# Reading a minibinder's interface with a chemotaxis protein

The binder covers a largely helical surface, with nonpolar side chains set among charged and polar ones, on a chemotaxis protein from Campylobacterales (possibly a single domain of it). All structures and outcomes here are computed, and none comes from an experiment.

Target sequence: MKYEELIKELCDVIKESETNASKIYEDFEYLQESIESMSISLREKEKLTDKISNSLGLLQHQDLHRQKIERVVNFVCEKNHIDKSQYNLASSAKNIDNTEDNMSEEELEALIKQMQG

Starting binder, with 94 residues and three helices: DEEDDEDEAEFARLERKYFRIVKSIEDDDDDDVPEDLNQVIELLEYGMEPLEFMAEVASEVGGGRAKEFAEFLEDQQKKLKKLVKKIRKVIEEQ

The predicted pose of the binder on its target:
């Protein structure tokens, strides 16, 4: 019973993290435009842009962690005889190891360079 | 201008923390639910870091939309912290 509540919350967080990533990318573009318009030195603009870029790199790692969190959730459900079908989890099917990323490191680097140019 | 070096060092430290977490998951113990849940805690806590950094930038930029974004990021961190507390309670009750 208590595990079922926890599993539901973990699943909700996983779903929200996907939506949050999209919102973060949208507002990131807004921040870039705002930084370009700020009355600050080029060096300060580069510092702010670098923080955003590095943060996006860390966010990319979190996506891979999401898949591993789902594996742990599935294991806990199995050990405690919890019916995981009601949580709409991503299956532990073939695609877990085939996920390259939501945005490849190369795509992220290209986006970062466009923002710096 | 040493601030850039400090940020880079922090991001490098966080990347090493990431690989340490991954290694601990690869050494998985299938019969130990509390350890599995501790690994989930570490992943959730790691996931808060990019949110914090982006919120810092949004606060420095300022303005209505950037402020709303910073508040959104801070709210997400609060949700994750609450979840971590619940997971810890479950572990303690085992």
């Amino acid at each position: 019973m208590k595990y079922e509540e926890l599993i539901k919350e973990l699943c909700d967080v996983i779903k929200e993290s996907e939506t949050n990533a999209s919102k973060i990318y949208e507002d990131f573009e807004y921040l870039q435009e705002s930084i370009e318009s700020m009355s600050i030195s080029l060096r300060e603009k580069e510092k702010l842009t670098d923080k955003i870029s590095n943060s996006l790199g860390l966010l990319q790692h979190q996506d891979l962690h999401r898949q591993k969190i789902e594996r742990v959730v599935n294991f806990v459900c199995e050990k405690n005889h919890i019916d995981k079908s009601q949580y709409n989890l991503a299956s532990s099917a073939k695609n877990i190891d085939n996920t390259e990323d939501n945005m490849s490191e190369e795509e992220l680097e290209a986006l970062i360079k466009q923002m710096q140019g | 201008d040493e601030e850039d070096d400090e940020d880079e060092a922090e991001f490098a430290r966080l990347e090493r923390k990431y690989f340490r977490i991954v290694k601990s998951i690869e050494d998985d113990d299938d019969d130990d639910v509390p350890e599995d849940l501790n690994q989930v805690i570490e992943l959730l806590e790691y996931g808060m870091e990019p949110l914090e950094f982006m919120a810092e930038v949004a606060s420095e930029v300022g303005g209505g939309r950037a402020k709303e974004f910073a508040e959104f990021l801070e709210d997400q961190q609060k949700k994750l912290k609450k979840l971590v507390k619940k997971i810890r309670k479950v572990i303690e009750e085992q």

Each round makes substitutions in the best binder so far, called the parent, and is judged against it.

## Round 1

What do L43Q and E60W do in helix 2?

Prediction: The modelled interface deteriorates. Gln43 still lies against target His65, as leucine does. Trp60 keeps touching target Leu48 but cannot form glutamate's salt bridge to Lys51. The binder also shifts, and helix 1 loses packing on target Leu58 and Lys68. Either substitution could be responsible.

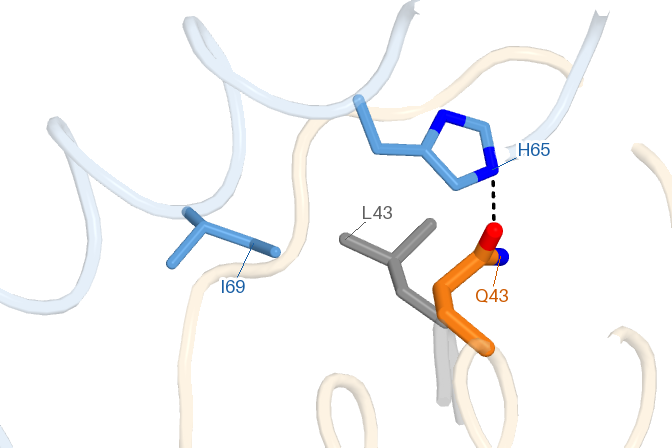
L43Q beside target His65 and Ile69, with the old side chain gray, the new one orange and target residues blue. Each close-up shows one of several predicted models, with close polar atoms joined by dashes; a bond that most other predictions lack is treated as absent in the text.

## Round 2

How does the binder fare with L43E, L80F and Q94Y?

Prediction: Affinity is expected to fall, and the binder's placement becomes uncertain. In the parent, Leu43 packs on target His65, Leu80 packs on target Val13, and Gln94 hydrogen-bonds to target Tyr3. Adding charge or bulk at these contacts may be costly, but the new interactions cannot be read reliably.

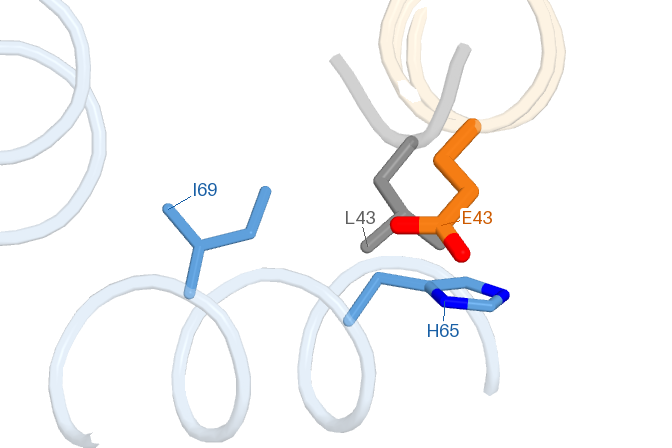
L43E near target His65 and Ile69.

## Round 3

What follows from Q76N in helix 3?

Prediction: Computed affinity holds about steady, and the parent stays. Asparagine is one carbon shorter than glutamine, yet its amide still hydrogen-bonds to target Asn20.

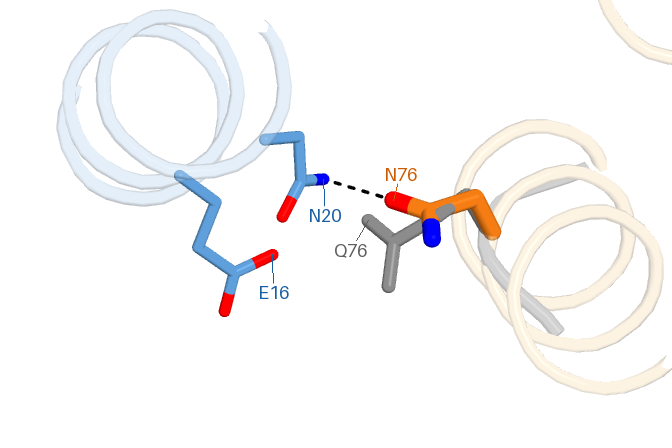
Q76N with target Glu16 and Asn20.

## Round 4

What is the effect of I21L in helix 1?

Prediction: The modelled interface is essentially unchanged, so the parent remains. Neither isomer makes a lasting contact with the target. Elsewhere, binder Met54 loses its packing on target Ser55 at no evident cost.

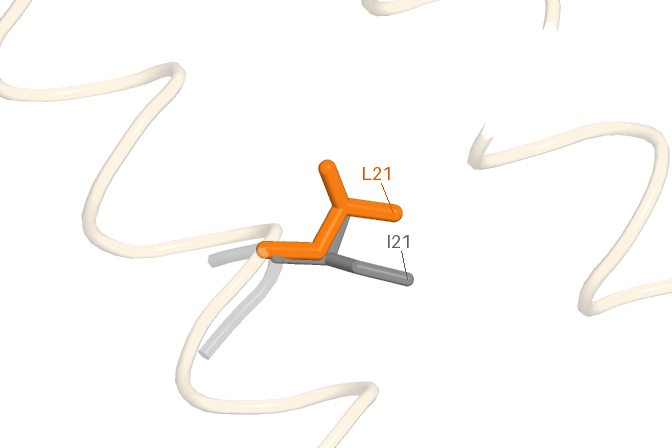
I21L, with no target residue near enough to draw.

## Round 5

What happens when D1W, F11L and L37W are combined?

Prediction: The set is computed to be unfavorable. Trp37 extends leucine's contact with target Leu6 to Tyr3, Leu10 and Val76. However, Trp1 merely packs on target Arg43 where aspartate forms a salt bridge, and Leu11 keeps target Leu58 but loses Asn54. Binder Leu14 also leaves Leu58. Broader packing at one site does not guarantee an overall gain.

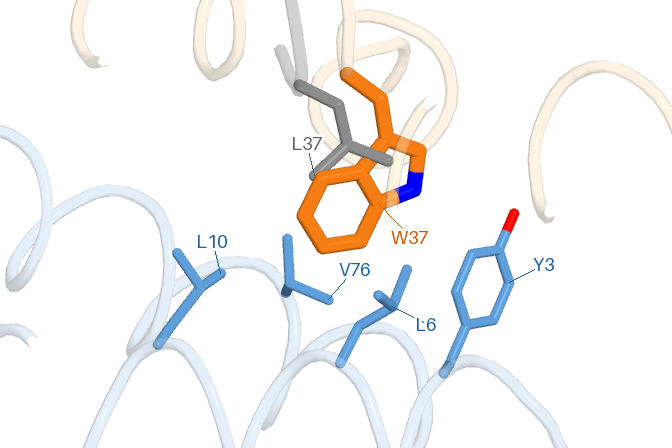
L37W among target Tyr3, Leu6, Leu10 and Val76.

## Round 6

How does K79R in helix 3 compare with the parent?

Prediction: Expected affinity is about the same, and the substitution is not kept. Lysine only grazes target Glu16, whereas arginine forms a salt bridge with it. The backbone of binder Asp31 also gains a hydrogen bond to target Lys79. Such polar pairs may add little because they compete with water.

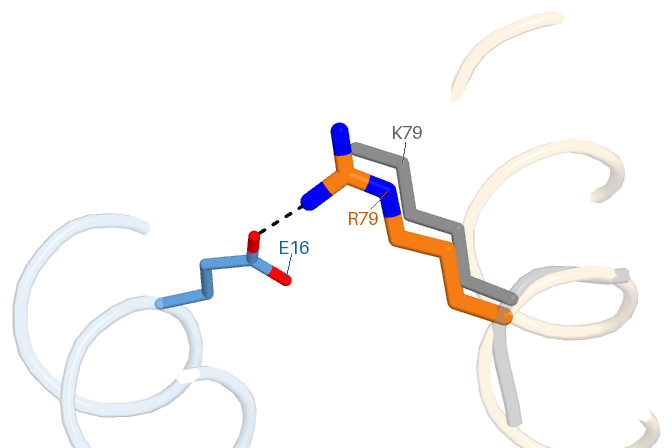
K79R beside target Glu16.

## Round 7

What comes of D4E in helix 1 with A58L in helix 2?

Prediction: Predicted affinity falls, and no dependable binding position emerges. The parent's Asp4 pairs with target Arg43, and its Ala58 packs on target Leu31. Glutamate preserves the charge, so crowding by the larger leucine is a plausible cause, though it is not tested alone.

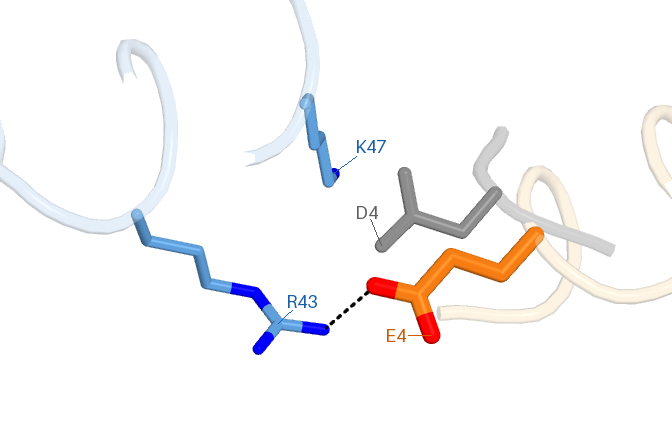
D4E near target Arg43 and Lys47.

## Round 8

How does helix 2 respond to Y46R, F53K and A58L?

Prediction: The modelled interface deteriorates sharply, leaving the binder's position in doubt. The parent's Tyr46 lies on target His61 and His65, and its Phe53 on target Leu58. Flexible, charged side chains probably replace these rings poorly. A58L may again crowd the contact with target Leu31.

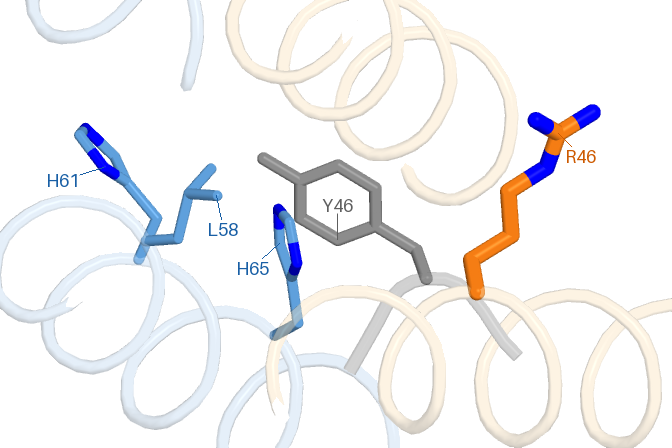
Y46R with target Leu58, His61 and His65.

## Round 9

Where do I25Y in helix 1 and F72I in helix 3 lead?

Prediction: Together they are expected to reduce affinity, and the modelled arrangement is unreliable. In the parent, Ile25 packs on target Lys68, and Phe72 on target Asn20 and Lys23. Tyrosine may be too bulky at the first site, or isoleucine may cover too little of the second.

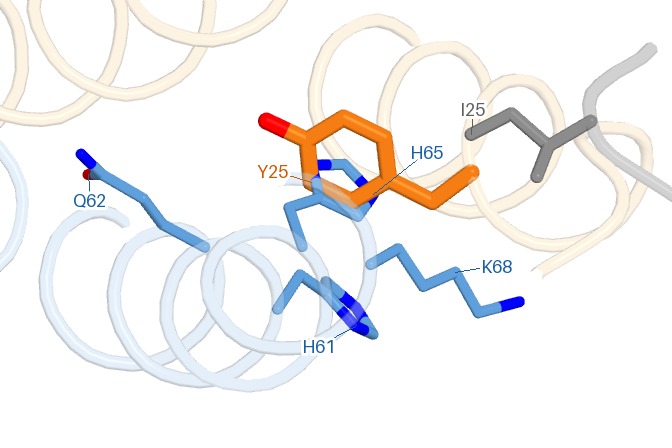
I25Y, with the variant overlaid on the parent's pose, near target His61, Gln62, His65 and Lys68.

## Round 10

What do F69L and K79R do together in helix 3?

Prediction: The modelled interface improves, and this variant becomes the parent. Leu69 retains phenylalanine's contacts with target Ile24 and Asp27 but trades Leu31 for Phe28. Binder Ala66 takes over from Ala58 against target Leu31, and Arg79 again pairs with target Glu16. Since K79R alone makes little difference, the gain probably comes from leucine fitting this largely nonpolar patch better, perhaps with help from the arginine.

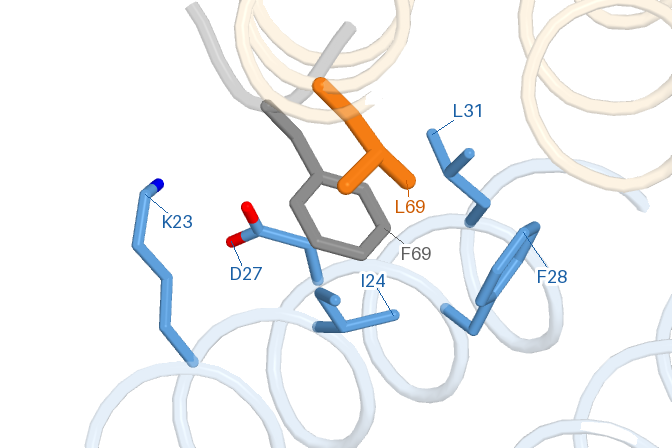
F69L among target Ile24, Asp27, Phe28 and Leu31.

## Round 11

What results from V33I and F53Y in helix 2, plus L83V in helix 3?

Prediction: The combination is computed to be favorable, and all three pass into the new parent. The longer Ile33 keeps target Tyr3 and also reaches Phe75 and Val76. Tyr53 preserves ring packing on target Leu58 while adding a hydrogen bond to Asn54, a natural partner for its hydroxyl. Val83 stays on target Glu9 and exchanges Leu10 for Val13. Their individual contributions cannot be separated.

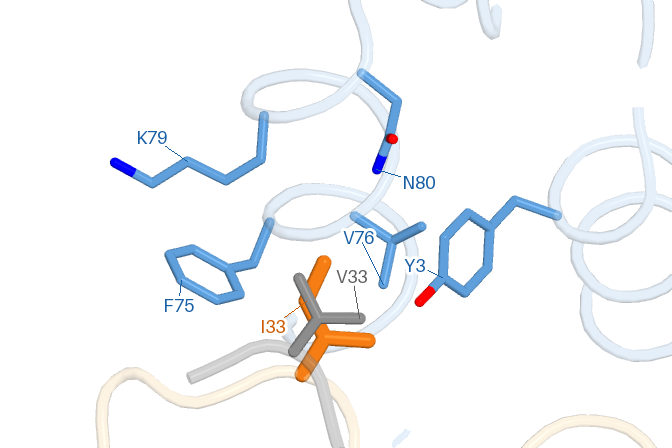
V33I with target Tyr3, Phe75 and Val76.

## Round 12

What does G47M do in helix 2?

Prediction: Modelled affinity scarcely moves, and the parent is retained. Glycine's backbone hydrogen bond to target Gln62 gives way to methionine packing on target His65, perhaps an even exchange.

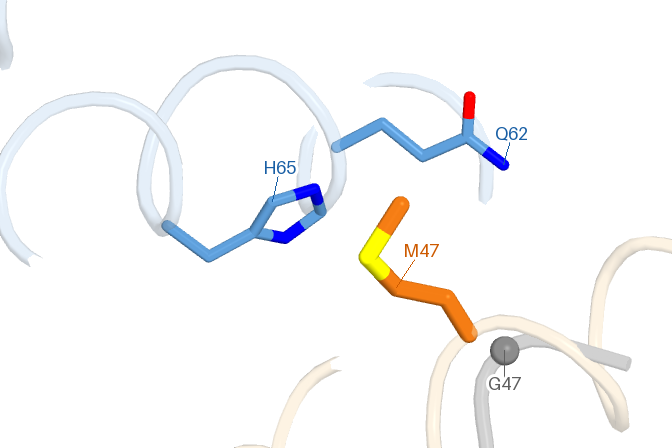
G47M beside target Gln62 and His65.

## Round 13

What is the outcome of E3N in helix 1?

Prediction: The substitution is computed to be neutral and is left behind. Glutamate forms a salt bridge with target Lys47, while uncharged asparagine only brushes it. This particular charge pair appears dispensable.

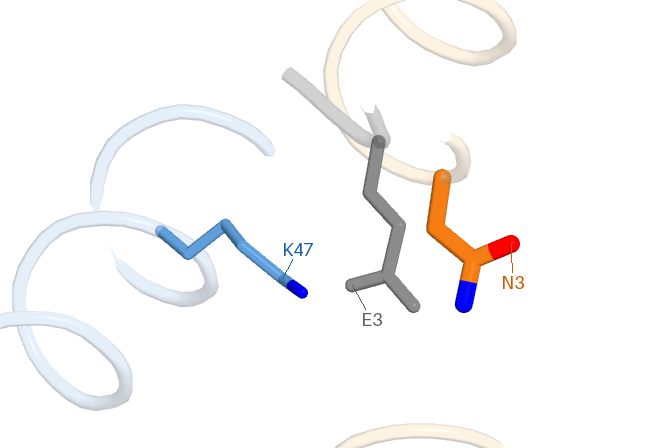
E3N near target Lys47.

## Round 14

How does F72W in helix 3 turn out?

Prediction: Expected affinity stays level, so Phe72 remains. Both rings pack on target Asn20, Lys23 and Ile24. Binder Met54 gains packing, while binder Leu69 loses target Ile24 and binder Glu8 loses its hydrogen bond to target Asn54. The larger ring seems tolerated without being useful.

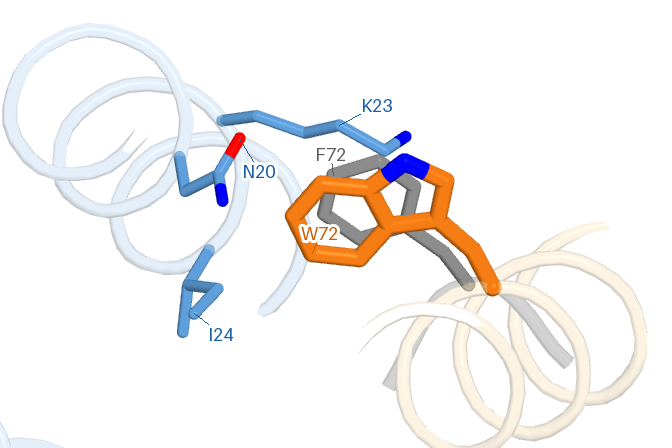
F72W against target Asn20, Lys23 and Ile24.

## Round 15

What happens with M54I in helix 2, and R65K and V83W in helix 3?

Prediction: Predicted affinity falls steeply. Ile54 keeps methionine's contacts with target Phe28 and Ser55, and Lys65 keeps arginine's with target Asp27 and Tyr30. Trp83 stays on target Val13, hydrogen-bonds to Glu9 and spreads onto Asp12 and Glu16, while binder Arg79 loses its salt bridge to Glu9. A bulky ring may suit this acidic patch poorly, but the contacts do not clearly explain so large a drop.

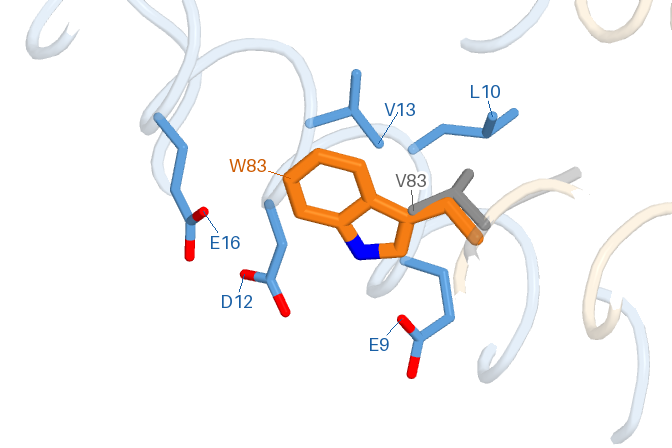
V83W near target Glu9, Asp12, Val13 and Glu16.

## Round 16

How do V57F and E60Y in helix 2 fare alongside V90Y in helix 3?

Prediction: They are computed to be strongly unfavorable. Phe57 adds target Phe28 and Leu48 to valine's Lys51 and Ile52, and Tyr90 adds target Met1 and Lys2 to Tyr3 and Leu6. Tyr60 keeps target Leu48 but loses the salt bridge to Lys51, as Trp60 does in round 1. Binder residues Phe19, Ile33 and Ala66 also lose packing, suggesting that the added bulk disturbs the wider fit.

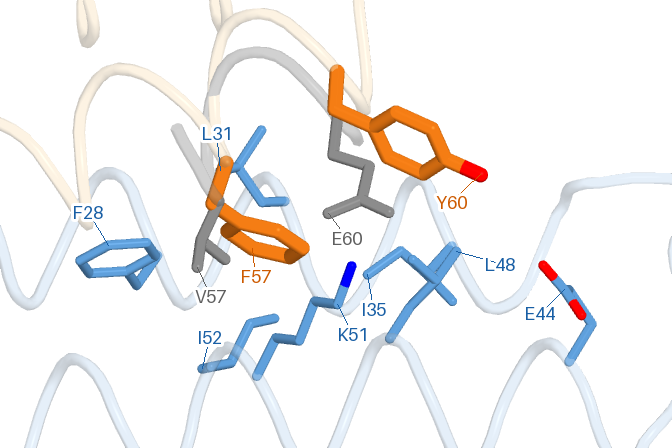
V57F and E60Y among target Phe28, Leu48, Lys51 and Ile52.

## Round 17

What follows from E15I in helix 1?

Prediction: Predicted affinity rises, and the substitution is kept. Glutamate makes only glancing contact with target Leu58 and His61, whereas isoleucine packs on Leu58 and Ile112. Helix 1 also engages the target's C-terminal helix more fully: binder Phe11 meets target Met115, binder Ala12 meets target Ile112, and binder Arg16 pairs with target Glu109. Replacing a charge between nonpolar side chains likely lets these surfaces close together.

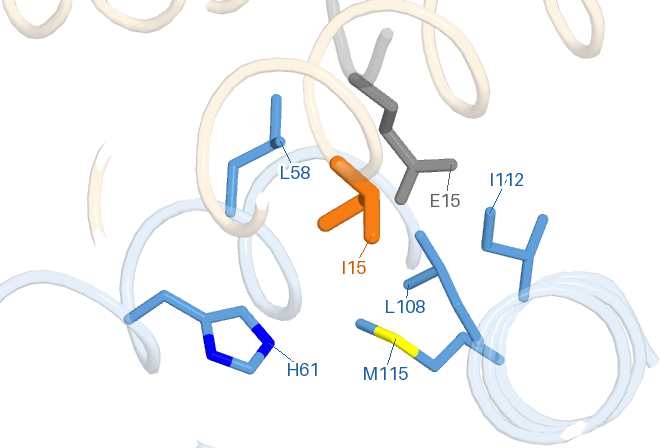
E15I among target Leu58, His61, Leu108, Ile112 and Met115.

## The resulting design

The best design overall carries E15I, V33I, F53Y, F69L, K79R and L83V. Its modelled interface is confident and much better than the starting one.

Final sequence: DEEDDEDEAEFARLIRKYFRIVKSIEDDDDDDIPEDLNQVIELLEYGMEPLEYMAEVASEVGGGRAKELAEFLEDQQKRLKKVVKKIRKVIEEQ

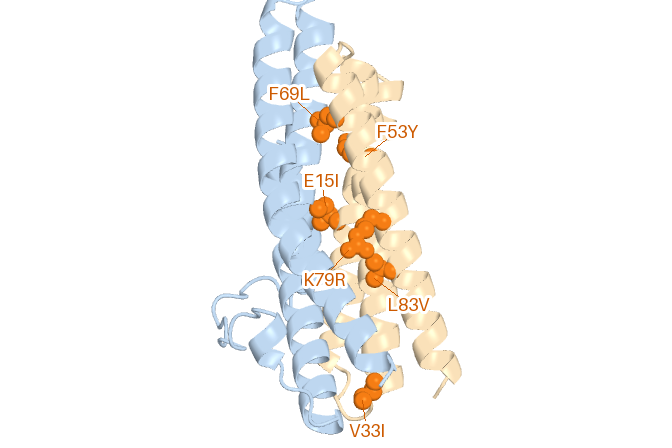
The whole final complex, with the target pale blue, the binder pale orange and side chains that differ from the start as orange spheres.

## What this target wants from a binder

The predictions favor moderately sized nonpolar side chains on the target's hydrophobic patches. The clearest case is binder Ile15, against target Leu58 and Ile112. Binder Leu69 suits target Ile24 and Phe28, while Ile33 and Val83 belong to a favorable combination.

Rings at binder positions 11, 46, 53 and 72 cover target Leu58, His65 and the area around Asn20, with Tyr53 also supplying a hydrogen bond. At the polar sites, the models support keeping binder Glu60 opposite target Lys51, a positive residue at binder 65 opposite target Asp27, and an amide at binder 76 opposite target Asn20. Binder positions 3, 21 and 47 tolerate the alternatives tried.

The predictions disfavor combinations that put large aromatics at binder positions 37, 57, 60, 83 or 90, leucine at 58, polar residues at 43, or positive charges at 46 and 53. These cautions apply to grouped substitutions, so no single position is proven responsible. Across the rounds, matching size and chemistry appears to matter more than adding contacts.